Client: The target is phosphopantetheine adenylyltransferase: MKALYPGSFDPLTFGHLDLIQRGSDLFGEVLIAVLENPSKKATFSCERRIEQIKNATKDIPGCRTIAFKGLTVDCAHENNADLILRGLRAMSDFEYELQVAHTNRSLNNQYETIFLATETHHSFLSSSVVKEVARFGGEIRHMVPEFIAKDLMKLNTN

The starting minibinder is: SLSREELIKLAKSLKGDYLALGPSPDKPHEQIIIINSGYPDSYFERKDNETEEQKEQRVDRYLKLIDFLLKKGFIKKV

This is the structural model for those sequences.
């Protein structure tokens, strides 16, 4: 099975890596799709985010990384994905995704989405949390790979 | 292993908000959630704006997922 894992990954966190590893174990192939132009202003360029992901996932079997623009379902179609992979961090995300699924019952949907619940110790870990802690000089080395922690430190010293 | 017709019958029998909800059979400490998008029976028929080949690819993708979930133990044969 080929799973498409879309996101901004700005930056990649250990929460994302856990999901990528679990996706690789379960499906065999994980295509990590980096959104080129997220609605929020990106901290890292798309090229840098892809570099970060490739470095962090080089030893995970079946992983590839691409950039995309536009709709996730179009990216999935263009790349022959079998499904869309997402993580759930909290119960409010779950209730929102149920509402989306109820709406989709009245529409044609070509791709099912599989949600893996985030490991308990990563349940509140997000790129936004990492950036917030880094901006205030807090410790982030337990949240992201060391080279990404260094990338964030470089940005905050300017 | 189920035939294509048997997989269609199984897929049409799946009701409710979830295709799967609960521990992963391979890793029981991990939770998996598969939201049922809810396809009508007409999903398995050609749409006006698609070729028969496009319909077969769309349906085959969904049945490939159902077969995978059945083999992994996330859903059970009725």
């Amino acid at each position: 099975m080929k799973a498409l894992y879309p996101g901004s990954f700005d930056p990649l966190t250990f929460g994302h890596l856990d999901l990528i590893q679990r996706g690789s174990d379960l499906f065999g192939e994980v295509l990590i799709a980096v959104l080129e132009n997220p609605s929020k202003k990106a901290t890292f360029s798309c090229e840098r985010r892809i570099e970060q992901i490739k470095n962090a996932t080089k030893d995970i079997p079946g992983c590839r990384t691409i950039a995309f623009k536009g709709l996730t379902v179009d990216c999935a179609h263009e790349n022959n994905a079998d499904l869309i992979l997402r993580g759930l961090r909290a119960m409010s995300d779950f209730e929102y995704e149920l509402q989306v699924a109820h709406t989709n019952r009245s529409l044609n949907n070509q791709y099912e989405t599989i949600f893996l619940a985030t490991e308990t110790h990563h349940s509140f870990l997000s790129s936004s949390v990492v950036k917030e802690v880094a901006r205030f000089g807090g410790e982030i080395r337990h949240m992201v790979p060391e080279f990404i922690a260094k990338d964030l430190m470089k940005l905050n010293t300017n | 292993s189920l035939s294509r017709e048997e997989l269609i019958k199984l897929a049409k029998s799946l009701k409710g908000d979830y295709l799967a909800l609960g521990p992963s059979p391979d890793k029981p400490h991990e939770q998996i959630i598969i939201i049922n998008s809810g396809y009508p029976d007409s999903y398995f028929e050609r749409k006006d704006n698609e070729t028969e080949e496009q319909k077969e690819q769309r349906v085959d993708r969904y049945l490939k997922l159902i077969d995978f979930l059945l083999k992994k133990g996330f859903i059970k044969k009725v």

Consultant: All structures and binding outcomes here are computed predictions, not assay results.

Client: Tag the candidate with L to A at position 65 and F to Y at position 68: better, worse or tie.

Consultant: Far worse, by prediction. In the binder's second helix, L65 rests against target M1 and E112, and F68 against target M1, L26 and F27. The candidate has no reliable placement. Shrinking one side chain and adding a hydroxyl to the other may spoil this packing, though their effects aren't separated.

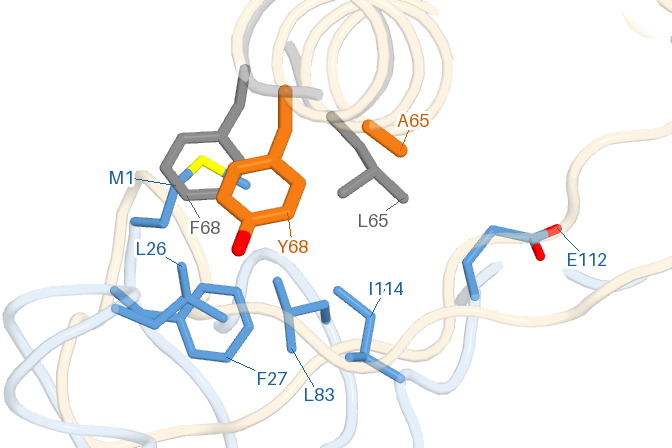
L to A at position 65 and F to Y at position 68, overlaid on the earlier pose, with old side chains gray, new ones orange and target residues, including M1, L26, F27 and E112, blue. In every panel, a dashed line is a polar contact in that particular model; the discussion ignores those that don't recur across predictions.

Client: With R to Q at position 61, is binding tightened or loosened?

Consultant: Loosened, by the look of the prediction. Binder R61 lies against target D82 and Y111 and hydrogen-bonds to the Q110 backbone. Glutamine still reaches all three, so local contacts don't readily explain the drop. Elsewhere, binder I35 loses target A101.

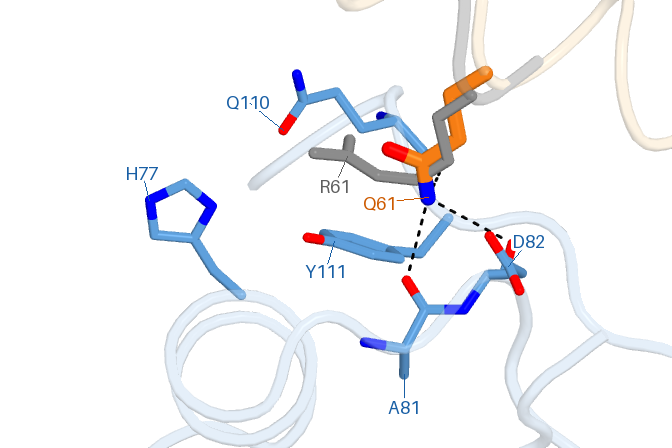
R to Q at position 61, with target D82, Q110 and Y111.

Client: Tell me whether Q to F at position 31 gains or loses affinity.

Consultant: Neither; predicted affinity is about unchanged. Binder Q31, in a loop, makes a backbone hydrogen bond with target A117. Phenylalanine only grazes target F115, L116 and A117, so the ring apparently finds little to grip.

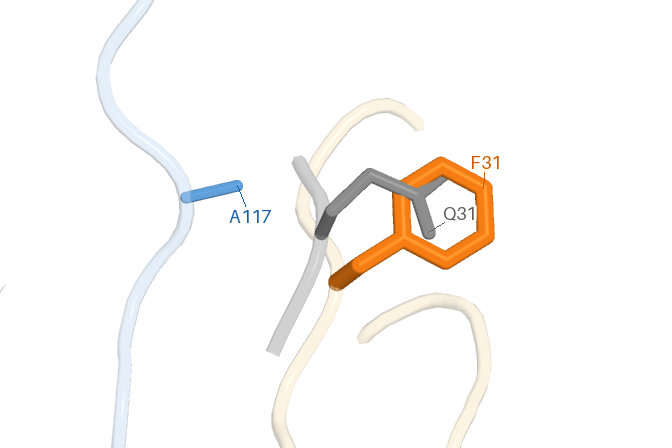
Q to F at position 31, with target A117.

Client: If L to S at position 65 were the only difference from the running best, would binding remain the same?

Consultant: No, it is predicted to fall sharply. Leucine's packing against target M1 and E112 gives way to an uncertain binding arrangement. This substitution stands alone, suggesting that position 65 needs nonpolar bulk that small, polar serine lacks.

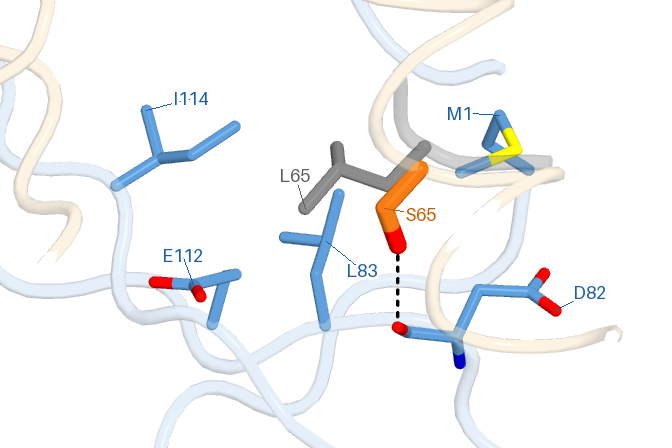
L to S at position 65, with target M1 and E112.

Client: Is the candidate with Q to N at position 31 a stronger binder?

Consultant: No, it is expected to bind about as well. The shorter amide just brushes target R22, and the backbone bond to target A117 goes, as does binder E30's salt bridge with R22. Position 31 seems tolerant.

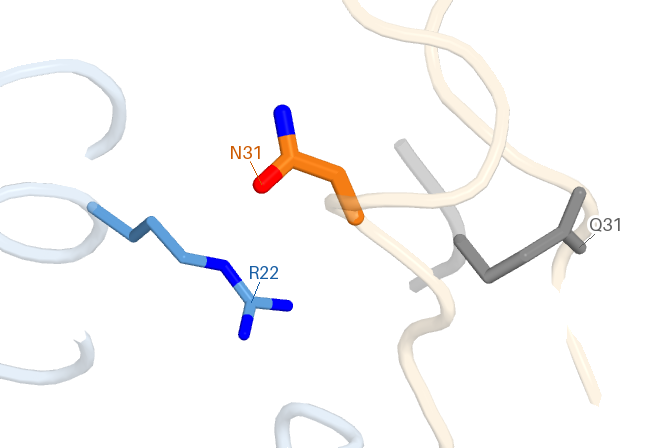
Q to N at position 31, with target R22 and the old binder overlaid on the new pose.

Client: What is your verdict on F to R at position 74: a help, a hindrance or neither?

Consultant: A predicted hindrance. Binder F74 leans on target L26 from a loop, whereas arginine hardly reaches it. A charged group is probably a poor partner for that leucine, and new contacts elsewhere don't compensate.

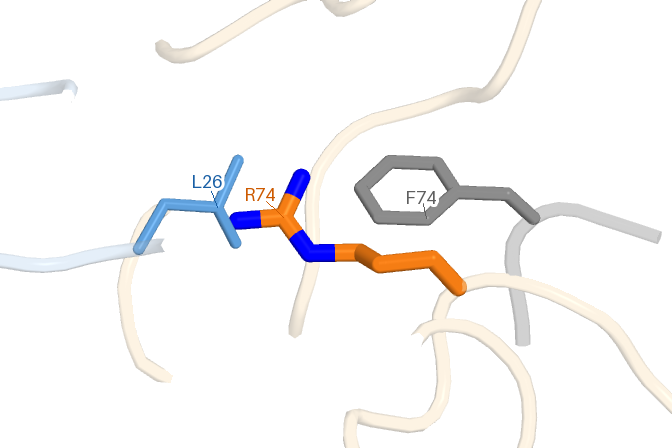
F to R at position 74, with target L26.

Client: Better, worse or tie for D to W at position 17 with Y to I at position 18?

Consultant: A computed tie. Binder D17 skims target L98, H102 and R105, while binder Y18 sits against target F94. Neither replacement keeps a steady contact. Gains elsewhere, with target R105 and N108, may offset the losses.

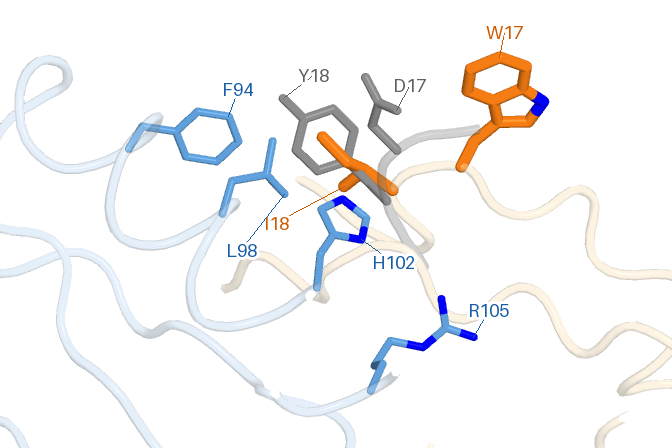
D to W at position 17 and Y to I at position 18, with target F94, L98, H102 and R105.

Client: Do I to L at position 32 and I to F at position 35 together tighten or loosen binding?

Consultant: They tighten it in the prediction, making this the running best. On the binder's strand, position 32 keeps target I114 and trades L116 for L26. In the following loop, I35 meets target A101 and F115, while F35 also reaches F94, E97 and L98 on the target's helix. The larger ring plausibly covers this mostly nonpolar surface better, although neither substitution can take sole credit. Binder K27 meanwhile loses its salt bridge with target D25.

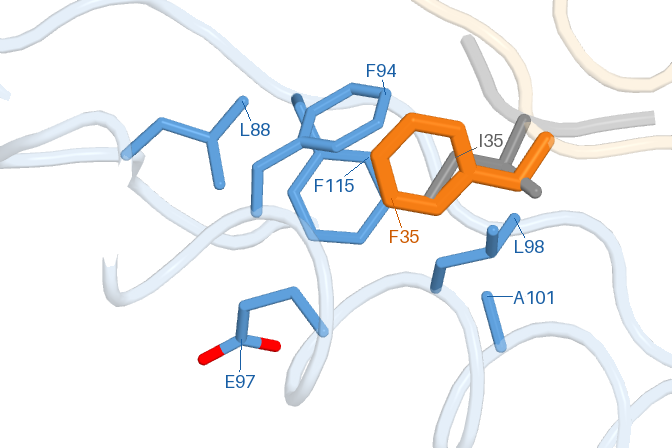
I to F at position 35, with target F94, E97, L98, A101 and F115.

Client: Does the candidate with Q to F at position 31 and F to E at position 35 gain or lose affinity?

Consultant: It loses predicted affinity. Position 31 stays at the fringe of target F115 and L116. Binder E35 keeps target L98 and A101 and hydrogen-bonds to H102, but gives up F94, E97 and F115. Since F31 is neutral in the starting design, swapping the ring for a charge is the likelier cause.

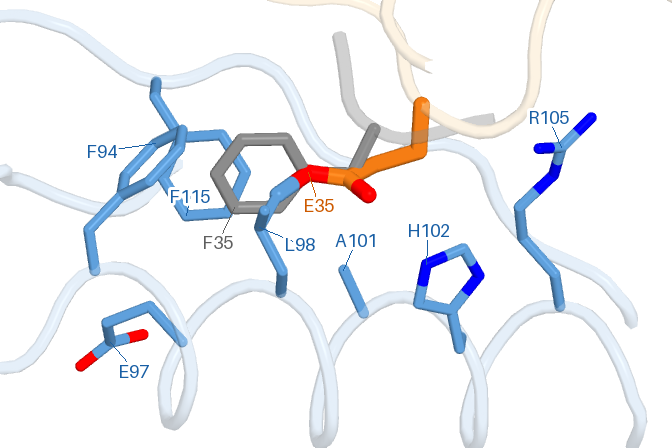
F to E at position 35, with target F94, L98, A101, H102 and F115.

Client: With only I to T at position 33 and F to E at position 35 differing from the running best, would binding stay the same?

Consultant: No, modelled binding drops steeply. Binder I33 pairs backbone to backbone with target F115, and binder F35 covers the patch around it. Neither replacement holds any lasting contact. Two more polar side chains may unseat this stretch together.

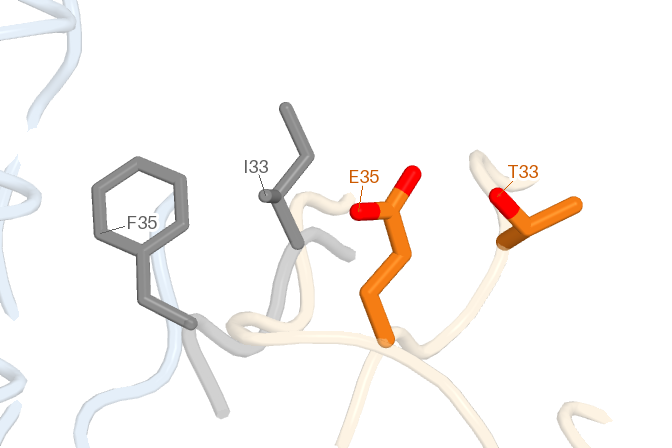
I to T at position 33 and F to E at position 35, with the old binder overlaid on the new pose.

Client: Does K to M at position 64 make a stronger binder?

Consultant: No, a much weaker one is predicted. Binder K64 lies against target M1 and forms a salt bridge with target D82. Methionine still touches D82 but loses M1 and the bridge. The two are similar in size, which suggests the positive charge matters.

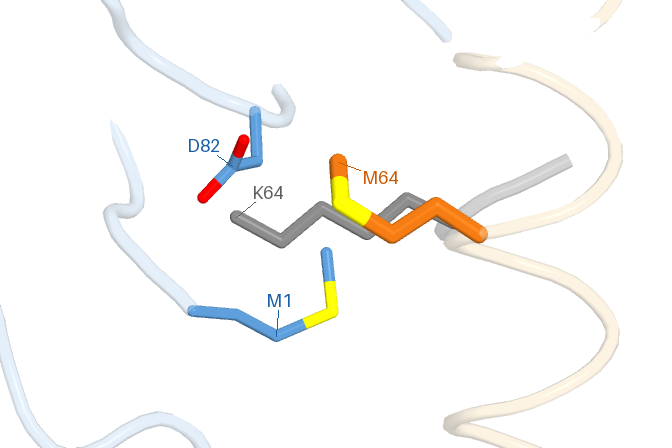
K to M at position 64, with target M1 and D82.

Client: Is L to F at position 65 with F to L at position 68 a help, a hindrance or neither?

Consultant: A large hindrance, as modelled. Binder L65 contacts target M1 and E112, and binder F68 contacts target M1 and F27. With the residues exchanged, no dependable complex emerges. Both remain hydrophobic, so shape probably matters too.

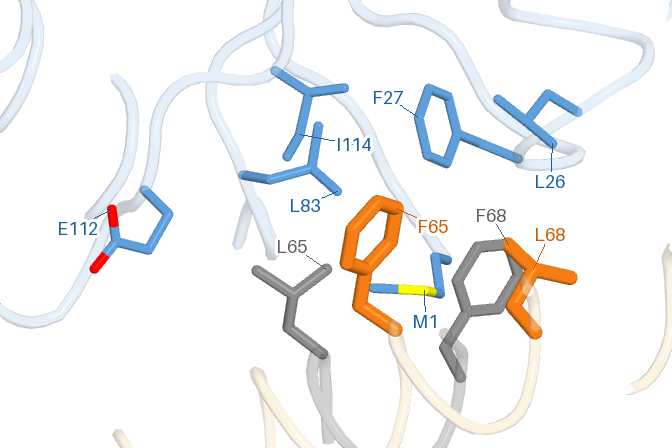
L to F at position 65 and F to L at position 68, with target M1, F27 and E112.

Client: Tag L to H at position 32: better, worse or tie.

Consultant: Worse, in the prediction. Binder L32 nestles against target L26 and I114, whereas histidine merely skirts target F115, L116 and A117. The binder shifts, and its I33 loses the backbone bond to target F115. A polar ring seems ill suited to this nonpolar spot.

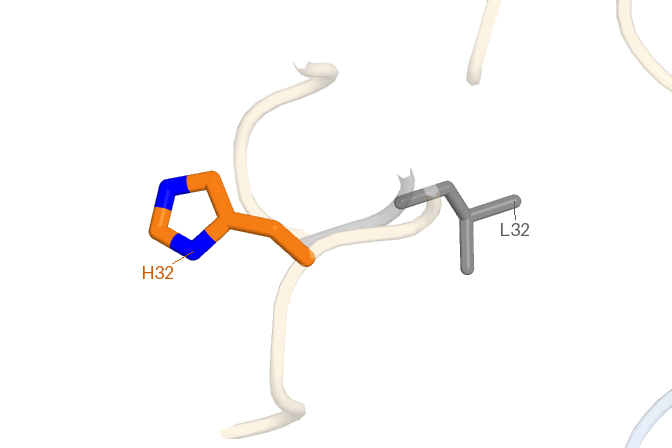
L to H at position 32, with the old binder overlaid on the new pose.

Client: With K to F at position 27, is binding tightened or loosened?

Consultant: Greatly tightened, by prediction, and this becomes the running best. Both side chains lie against target D25 and L26 from a binder loop. With the lysine's salt bridge already absent, a ring may cover that surface at less cost than burying a charge. The unchanged partners leave the size of the gain unexplained.

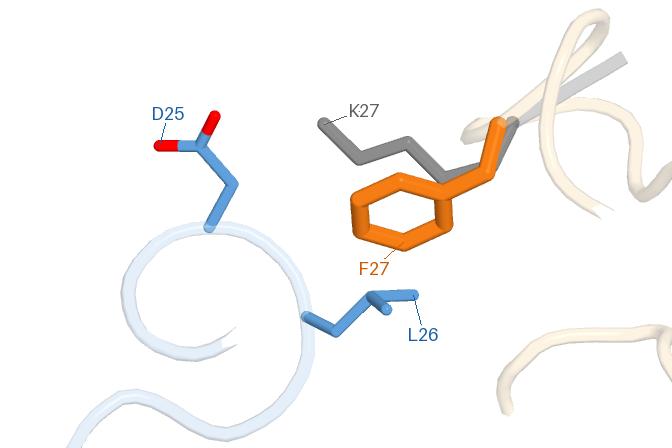
K to F at position 27, with target D25 and L26.

Client: Tell me whether Y to E at position 18 with Q to R at position 57 gains or loses affinity.

Consultant: It loses affinity, as computed. Binder position 18 still meets target F94, but a carboxylate probably suits that ring less than tyrosine does. Binder Q57 scarcely reaches target H77, and arginine finds no stable partner. Either substitution could contribute.

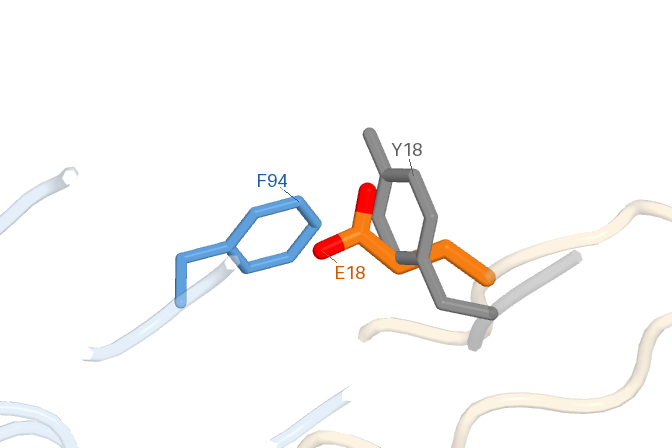
Y to E at position 18, with target F94.

Client: If L to K at position 32 and K to E at position 64 were the only differences, would binding remain the same?

Consultant: No, a large decrease is expected. Binder position 32 leaves target I114 and only brushes F115 and A117. Binder position 64 loses target M1, and its salt bridge gives way to a negative charge beside target D82. Lost packing and repulsion plausibly both hurt.

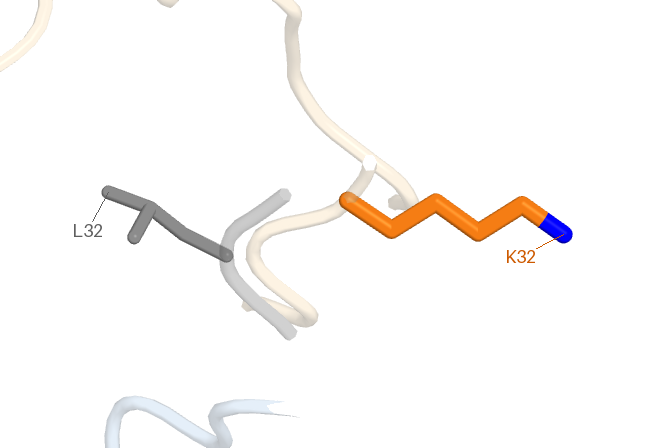
L to K at position 32, with the old binder overlaid on the new pose.

Client: Which candidate is best overall?

Consultant: The one carrying K to F at position 27, I to L at position 32 and I to F at position 35. It is predicted to bind far better than the start, with a confidently modelled interface.

Its sequence is: SLSREELIKLAKSLKGDYLALGPSPDFPHEQLIIFNSGYPDSYFERKDNETEEQKEQRVDRYLKLIDFLLKKGFIKKV

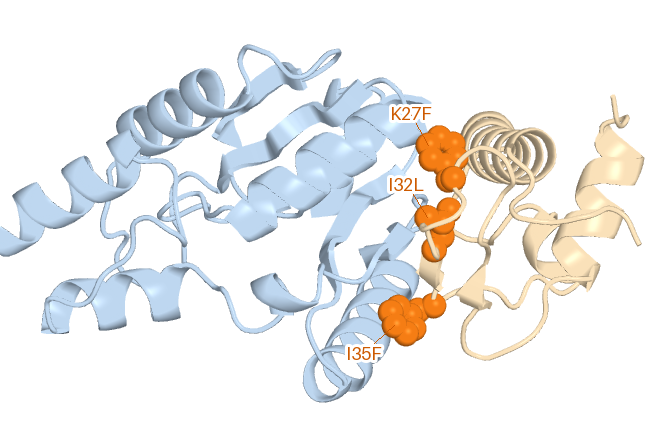
The whole final complex, with the target pale blue, the binder pale orange and side chains that differ from the start as orange spheres.

Client: What does this target want from a binder?

Consultant: The predictions favor well-fitted nonpolar side chains: phenylalanine at binder positions 27 and 74 against target L26, and the pairing of leucine at 32 against target I114 with phenylalanine at 35 against target F94, L98 and F115. Binder I33 adds a backbone bond to target F115. On the binder's helix, they favor keeping L65 and F68 around target M1, with positive K64 facing target D82.

Binder position 31 looks permissive. The predictions argue against polar or charged residues at 32, 35 and 74, glutamine in place of R61, a neutral or negative residue at 64, a small one at 65, and exchanging the side chains at 65 and 68.